# A nanobody against the YokE-like PH domain-containing protein

The target is the YokE-like PH domain-containing protein from Mesoplasma.

Target sequence: MIFDLEKMLYLIVGSIDNEPWLLLLTDQRIIMIQKETEMGSFIQQYGLEEVNDLKLDSFGKIAALTFIFENKSLIKVDYLSLKQANEFGRLLVEAIENWTNKLDQFLV

Starting nanobody: EVQLVESGGGLVQTGDSLRLSCAASGSPYFLRSEAWFRQAPGKQRELVARVSSVGRREYADFAKVRFTISRDTAKQTVYLQMSSLRPEDTAVYYCAVDQDGRLYWGQGTQVTVSS

Folding the sequences together gives this model.
């Protein structure tokens, strides 16, 4: 769910464990949504502060993004276009940087 | 291909500060994590500090108070600011970069701390 004060930045579709997932980047978090199943939709969310690393691996025009979180859990998203993976990665780094700068200003 | 050139090493006295630099070239900067390692004679290479692709920093216990890793993405350069240097910090310091599933190493720069 996106609230009025939260800005959507980018949206991609990729594969986690051979299932399609929607990945939404906002200025506050990453929202991962699995396509509806008979048991309903699954949503996972990660605040930008929870992201410790992002790795990109490419093979031609296809790419994978590996998210590494504070608790050392890994999520690998496969079958992305290289263009979308690059743009998602660029915007995520920028969003985390913006978040960090806001905290520095707050702690004057 | 990423090429790495370290600089800033040398002979210093106990208590001095040094700033190591590692300039990267060859490929555009993108989702790159950078690290400094060191290797003293007769010891295994050990992590000093790491900055992830999203800017998270990690430090070895011996470095947490005295050393600071930073980077300037516009210059494709990563730095290690070392302060309060001690003889046990004497080692060859290596820059490492992880980008696009590949790990790159510099040739190393010698830091020698005398009493």
């Amino acid at each position: 769910m996106i609230f009025d004060l939260e800005k959507m930045l980018y949206l991609i579709v990729g594969s986690i464990d051979n299932e399609p997932w929607l990945l939404l980047l906002t200025d506050q978090r990453i929202i991962m949504i699995q396509k509806e199943t008979e048991m309903g939709s699954f949503i996972q969310q990660y605040g930008l502060e929870e992201v410790n690393d992002l790795k990109l691996d490419s093979f031609g025009k296809i790419a994978a993004l590996t998210f590494i979180f504070e608790n050392k859990s890994l999520i690998k998203v496969d079958y992305l276009s290289l263009k979308q993976a690059n743009e998602f990665g660029r915007l995520l780094v920028e969003a985390i940087e913006n978040w960090t700068n806001k905290l520095d200003q707050f702690l004057v | 291909e990423v090429q790495l050139v370290e600089s800033g090493g040398g002979l210093v006295q106990t208590g001095d500060s040094l700033r190591l630099s590692c300039a990267a070239s060859g490929s555009p900067y993108f989702l790159r994590s950078e690290a400094w390692f060191r290797q003293a004679p007769g010891k295994q290479r050990e992590l000093v500090a790491r900055v992830s692709s999203v800017g998270r920093r990690e430090y070895a216990d011996f470095a947490k108070v005295r050393f600071t890793i930073s980077r300037d993405t516009a210059k494709q350069t990563v730095y290690l600011q070392m302060s309060s240097l001690r003889p046990e910090d004497t080692a060859v310091y290596y820059c490492a970069v992880d980008q696009d599933g590949r790990l790159y190493w510099g040739q190393g720069t010698q830091v020698t701390v005398s009493s």

All complexes described here are computed models, and every binding outcome is a prediction drawn from them, not a measurement.

## The CDR loops along the target's strand

The first variant makes two changes in the binder, F30->H and S53->Q (numbering is sequential along each chain, not by an antibody scheme). F30, in CDR1, rests against G89 and R90 of a target helix. S53, in CDR2, hydrogen-bonds to D53 and the backbone of L54 in a target strand.

Predicted binding is greatly reduced, and the nanobody cannot be placed reliably. Glutamine may be too long for the serine's bonding geometry, although the histidine could also contribute. The starting design remains the parent, the design on which the next variant is built and against which it is judged.

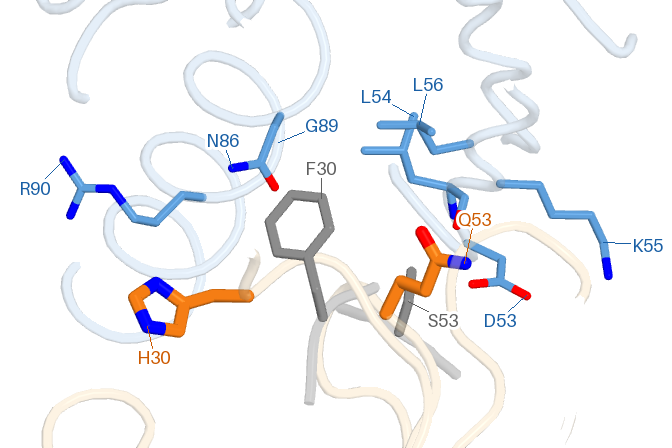
Binder changes S53->Q and F30->H near target D53, L54, G89 and R90, with old side chains gray, new ones orange and target residues blue. Only one of the repeated predictions is pictured each time, with dashes for its possible hydrogen bonds; the discussion ignores those that don't recur across predictions.

Next come R50->L and D98->L. Binder R50 forms a salt bridge with target D53 while lying near the like-charged target K55, and binder D98 pairs with that lysine. The predicted effect is strongly negative, with no dependable pose. Leucine can answer neither target charge, so losing one or both salt bridges is the likely cost.

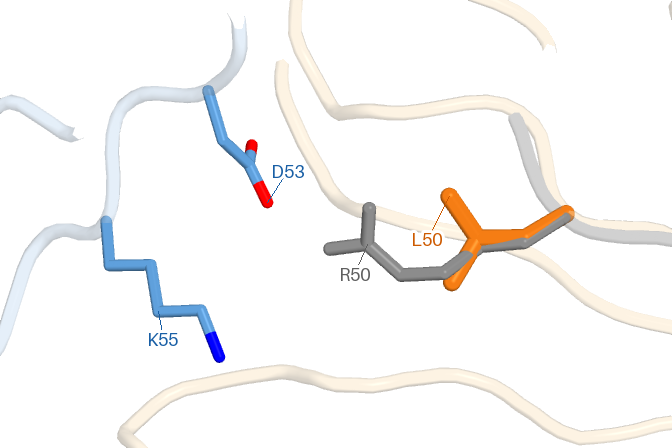
Binder R50->L beside target D53 and K55, with the variant laid onto the parent's pose.

The third variant combines L31->W, R50->N and R56->Y. Binder L31 sits against target L54, L56 and G89, and R50 pairs with target D53. Binder R56 lies along target N52 and hydrogen-bonds to the backbone of target L48 and V51.

Predicted binding is reduced. The tryptophan keeps the leucine's partners, reaches target L65 and hydrogen-bonds to target N86, while binder S33 picks up a bond to target D53. However, the asparagine has no lasting contact, and the tyrosine retains only the packing on target N52. The gains probably fail to repay what the arginines supplied.

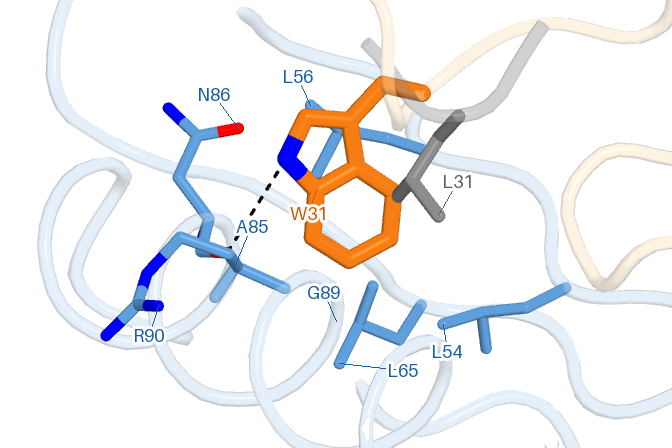
Binder L31->W among target L54, L56, L65, N86 and G89.

S53->T and D100->N are both conservative changes. Binder S53 bonds to target D53 and L54, and D100, in CDR3, to the side chain and backbone of target S58. Predicted binding drops sharply, and no trustworthy complex emerges. Threonine's extra methyl may crowd the strand, or a neutral amide may accept hydrogen bonds less well than the carboxylate.

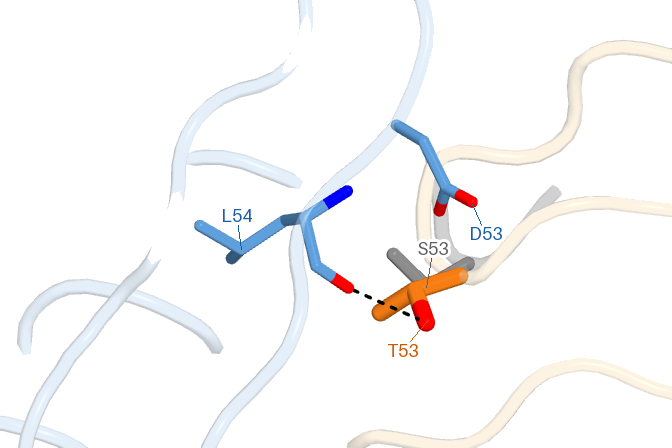
Binder S53->T next to target D53 and L54.

## The helix face and the neighboring strand

F30->L, S52->D and R56->K arrive together. Binder F30 covers target G89 and R90, S52 bonds to the backbone of target N52 and touches target D53, and R56 reaches the backbone of target L48 and V51.

The result is a large loss in predicted binding, with the pose unresolved. An aspartate beside target D53 would plausibly be repelled, and lysine lacks the broad guanidinium group that lets arginine span backbone carbonyls.

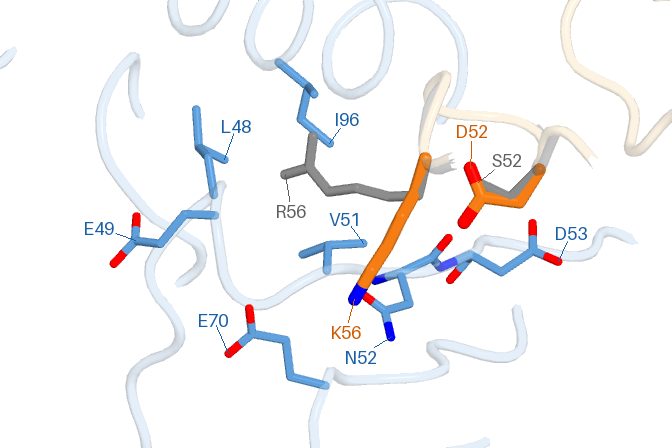
Binder R56->K and S52->D, overlaid on the parent's pose, near target L48, V51, N52 and D53.

Y29->L and F30->V replace neighboring aromatics in CDR1. Binder Y29 has no persistent target contact, while F30 lies on target G89 and R90.

Predicted binding is greatly improved, and this variant becomes the parent. The leucine likewise has no steady partner, but the valine packs against target V93, about a turn farther along the helix. A compact hydrophobic side chain may fit this face better than a ring. The contacts point to position 30, though an effect of position 29 on loop shape cannot be excluded.

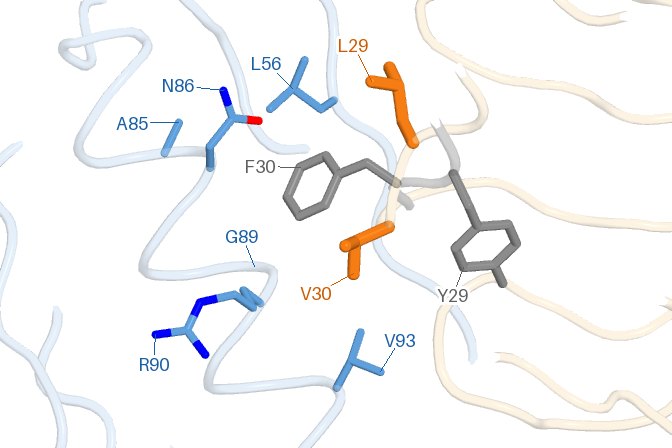
Binder F30->V and Y29->L beside target N86, G89, R90 and V93.

On this new parent, S53->K is paired with R56->Y. Binder S53 still bonds to target D53 and L54, while R56 lies on target N52 and now bonds to the backbone of target E49 and V51. The predicted effect is strongly negative, leaving no reliable placement. Lysine complements target D53 in charge, but presumably cannot reproduce serine's close fit, and tyrosine has already failed to keep the arginine's backbone bonds.

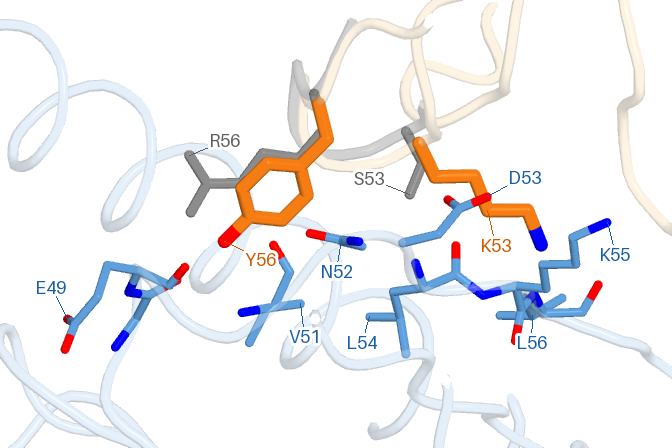
Binder R56->Y and S53->K, laid onto the parent's pose, with target E49, V51, N52, D53 and L54.

Another variant carries L31->Y and S53->T. The binder's leucine occupies the patch formed by target L54, L56 and G89, close to where its serine bonds to the strand. Predicted binding is much reduced, and the pose is uncertain. Both changes add bulk, which may hold the loops away from the target.

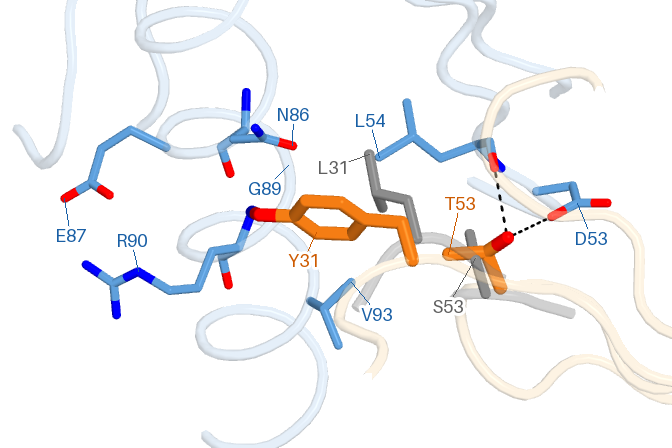
Binder L31->Y and S53->T near target D53, L54, N86 and G89.

## CDR3 and CDR2 at either end of the strand

V30->N and D100->L alter the polarity of both sites. Binder V30 touches target V93, and D100 bonds to target S58 while sitting near the like charge of target D57. Predicted binding falls steeply, with no well-defined complex. Any relief of repulsion is probably outweighed by losing the bonds to target S58, by setting an amide against the hydrophobic helix contact, or by both.

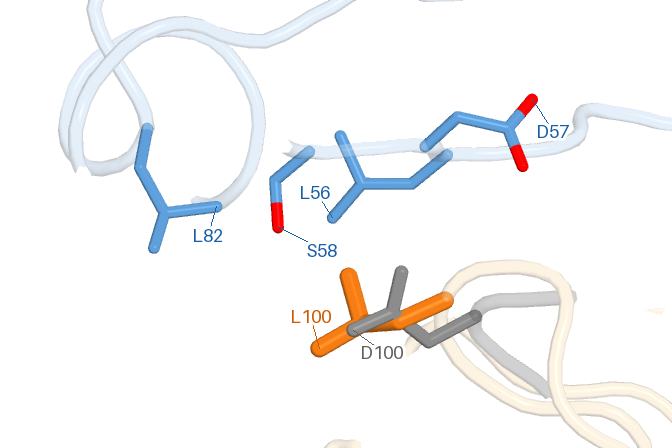
Binder D100->L with target L56, D57, S58 and L82.

S53->V comes with G101->W. Binder S53 bonds to target D53 and L54, whereas G101 only grazes target L56 and D57. The predicted effect is large and negative, and the model gives no settled arrangement. Valine has no hydroxyl to offer the strand, and tryptophan may not tolerate the space or backbone shape that suits glycine.

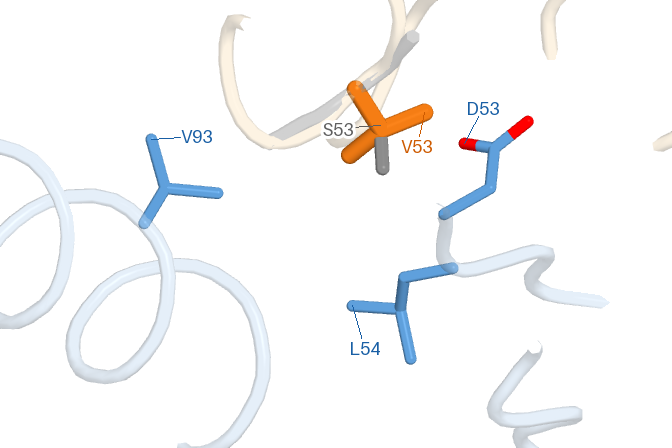
Binder S53->V near target D53, L54 and V93.

Within CDR2, S52->I is combined with R56->Y. Binder S52 bonds to the backbone of target N52 and rests on target D53; the arginine bonds to the backbone of target E49 and V51.

Predicted binding is greatly reduced. The isoleucine merely brushes target N52 and D53, and the tyrosine lies against target N52 and I96. Binder V30 shifts from target V93 to R90, and binder V54 trades target N52 for target D53 and L54. This suggests that the backbone hydrogen bonds set the nanobody's position, and that packing alone does not replace them.

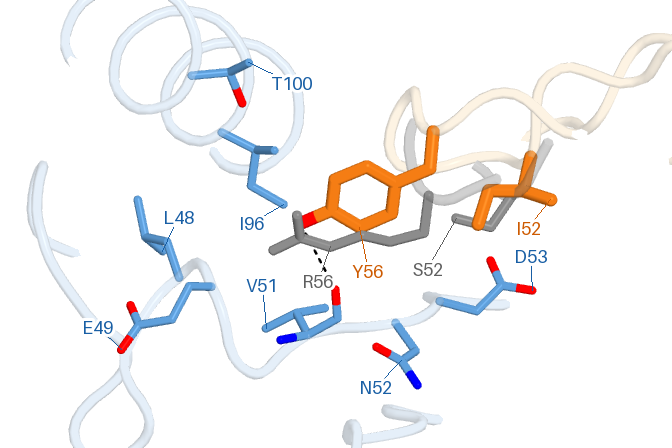
Binder R56->Y and S52->I among target E49, V51, N52, D53 and I96.

S53->N and D98->W change the binder serine that bonds to target D53 and L54 and the aspartate that pairs with target K55. The variant fares far worse in predicted binding and has no credible pose. Tryptophan cannot form the salt bridge, and asparagine, though polar, may put its bonding groups too far out.

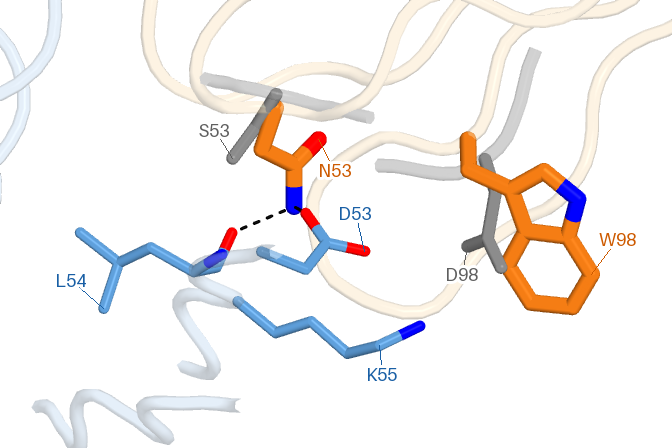
Binder S53->N and D98->W beside target D53, L54 and K55.

S53->T and D100->T put threonine at the binder sites that bond to target D53 and L54 and to target S58, respectively. Again the predicted effect is strongly negative, without a reliable complex. Every variant with threonine at 53 so far has lost heavily, hinting that branching is unwelcome there, but each carries another change too.

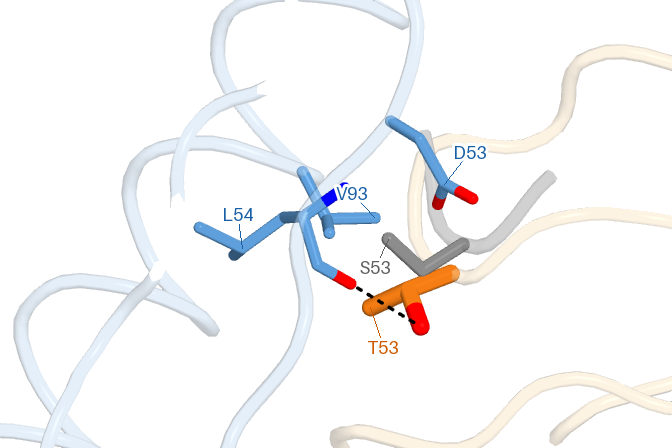
Binder S53->T with target D53, L54 and V93.

R50->H and S52->G shorten side chains in CDR2. In this parent, binder R50 has no stable target contact, while S52 bonds to the backbone of target N52 and touches target D53. Predicted binding is much reduced. The histidine finds no steady partner, and the glycine only skims target D53. The missing hydroxyl is the simplest explanation, perhaps compounded by a more flexible loop.

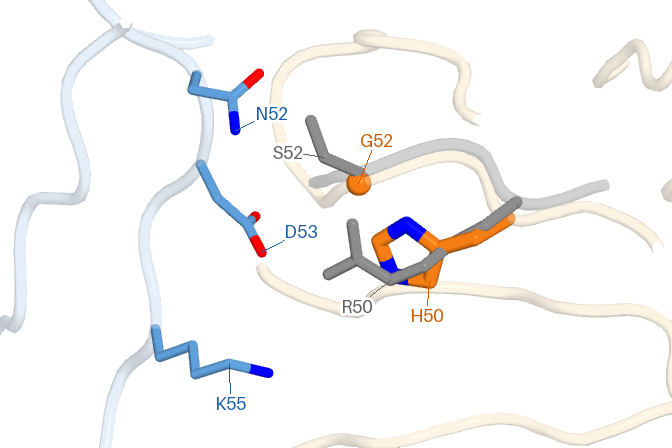
Binder S52->G and R50->H near target N52, D53 and K55.

With L31->Y and S52->K, the changes fall on the binder's contact with target L54, L56 and G89 and on its bond to the backbone of target N52. A large reduction in predicted binding follows, and the placement is unclear. Lysine may be too long for the serine's site despite nearby target D53, and tyrosine may overfill the leucine's patch.

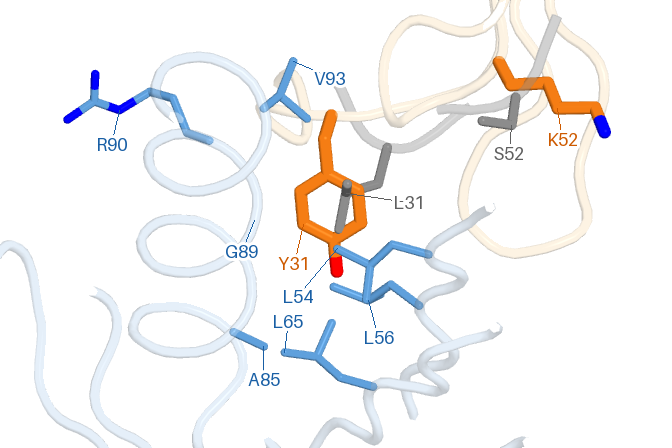
Binder L31->Y and S52->K, with target L54, L56, L65 and G89.

S52->T, S53->A and D100->E each alter a hydrogen-bonding side chain by a small group. The old binder residues bond, in order, to target N52, to target D53 and L54, and to target S58.

The predicted effect is strongly negative. The threonine preserves the contacts of binder S52. The alanine keeps only its main-chain bond to target D53, and the glutamate leaves target S58 to lie against target L56. The damage therefore seems to come from binder position 53, 100 or both, where the hydroxyl and the shorter acid made bonds that their replacements do not.

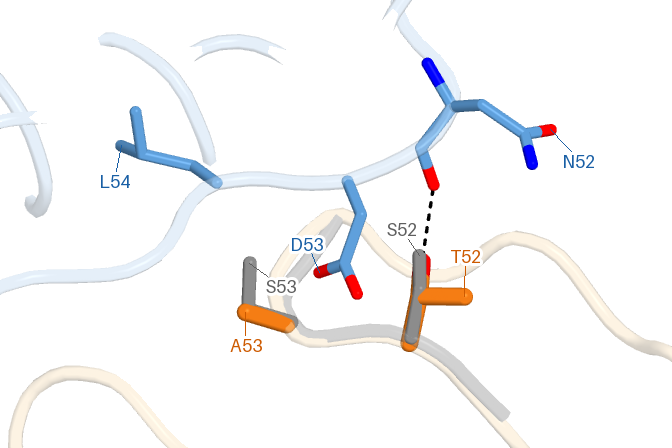
Binder S53->A and S52->T along target N52, D53 and L54.

S53->N is then paired with D100->Y, replacing the binder's partners for target D53 and L54 and for target S58. Predicted binding is sharply reduced, and no pose is secure enough to interpret. Both replacements are larger, and probably cannot reproduce the short-range bonds to the strand.

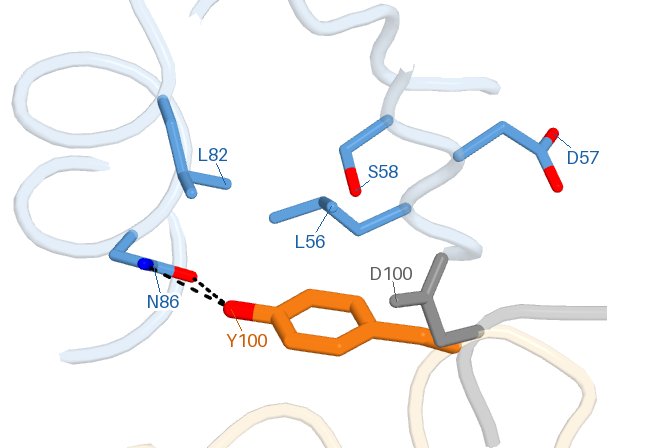
Binder D100->Y near target L56, D57, S58, L82 and N86.

## The surface between helix and strand

L29->Y and V30->F restore the original CDR1 aromatics, accompanied by E34->D. Of the old binder residues, only V30 has a steady contact, with target V93.

Predicted binding is greatly reduced. The phenylalanine lies on target N86, G89 and R90 instead of V93, binder V54 gains contact with target D53, and neither the tyrosine nor the new aspartate engages the target steadily. This mirrors the earlier gain from the smaller CDR1 pair, although E34->D could have an effect that the contacts do not reveal.

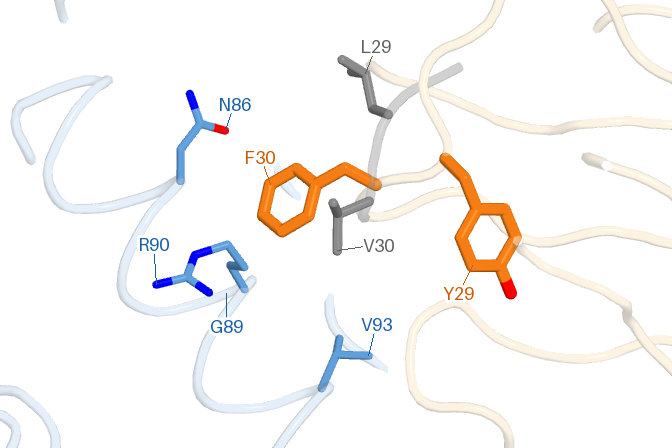
Binder V30->F and L29->Y beside target N86, G89, R90 and V93.

S52->T, V54->L and E58->S all lie in CDR2. Binder S52 bonds to the backbone of target N52 and touches target D53, V54 sits against target V51, N52 and I96, and binder E58 has no lasting contact.

Predicted binding is improved, and all three changes are kept. The threonine retains the backbone bond and adds packing against target N52. The new leucine keeps the valine's partners and also reaches target D53, L54, L92 and V93. Binder S58 has no steady partner, and binder R56 gives up its bond to target E49. Better filling of the hydrophobic space between strand and helix is the likeliest reason, though no variant tests V54->L alone.

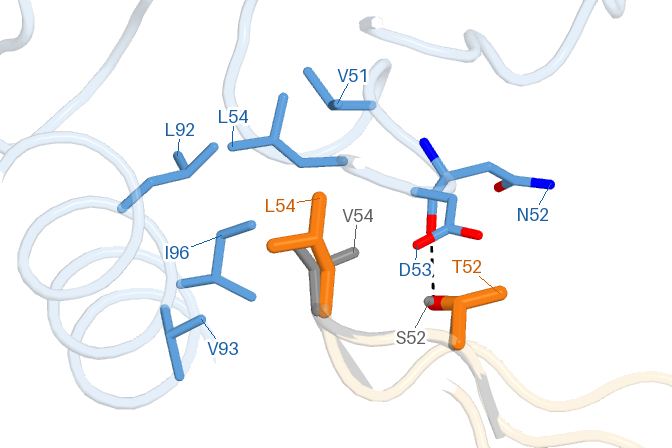
Binder V54->L and S52->T among target V51, N52, D53, L54, L92, V93 and I96.

## The whole interface

This last variant is the best design of the run. It carries Y29->L, F30->V, S52->T, V54->L and E58->S, its interface is modeled with confidence, and its predicted binding is greatly improved over the start.

Final nanobody: EVQLVESGGGLVQTGDSLRLSCAASGSPLVLRSEAWFRQAPGKQRELVARVTSLGRRSYADFAKVRFTISRDTAKQTVYLQMSSLRPEDTAVYYCAVDQDGRLYWGQGTQVTVSS

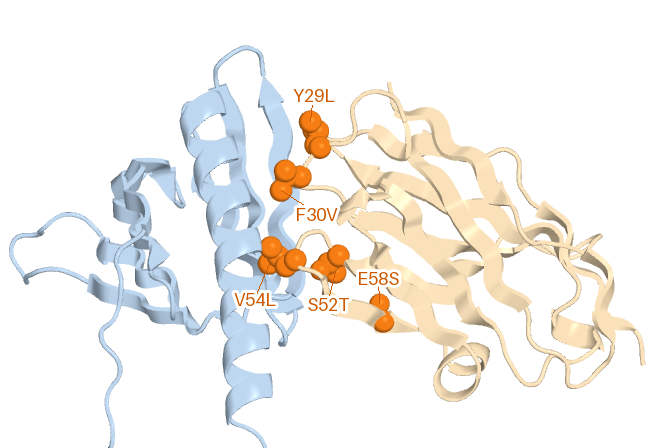
The final complex, with the target pale blue, the binder pale orange and side chains that differ from the start as orange spheres.

The predictions favor a binder that hydrogen-bonds closely along the target strand from N52 to S58 and sets aliphatic side chains against the adjacent helix. Because the changes always come in groups, the preferences at single positions are inferences.

Along the strand, the favored binder has a small hydroxyl residue at 52, serine or threonine, and specifically serine at 53. Arginine at binder 56 reaches the backbone of target L48 and V51, and aspartate at binder 100 holds target S58. Between them, binder R50 and D98 complement target D53 and K55, although the R50 salt bridge is not present in every model.

Toward the helix, the predictions favor valine at binder 30 against target V93, accompanied by leucine at 29, and leucines at binder 31 and 54 bridging strand and helix. They disfavor aromatics at binder 30, 31 and 56, long or charged residues at 52 and 53, and replacement of either contacting CDR3 aspartate. Added packing is predicted to help where the polar contacts along the strand survive, and variants that trade those contacts for bulk consistently fare worse.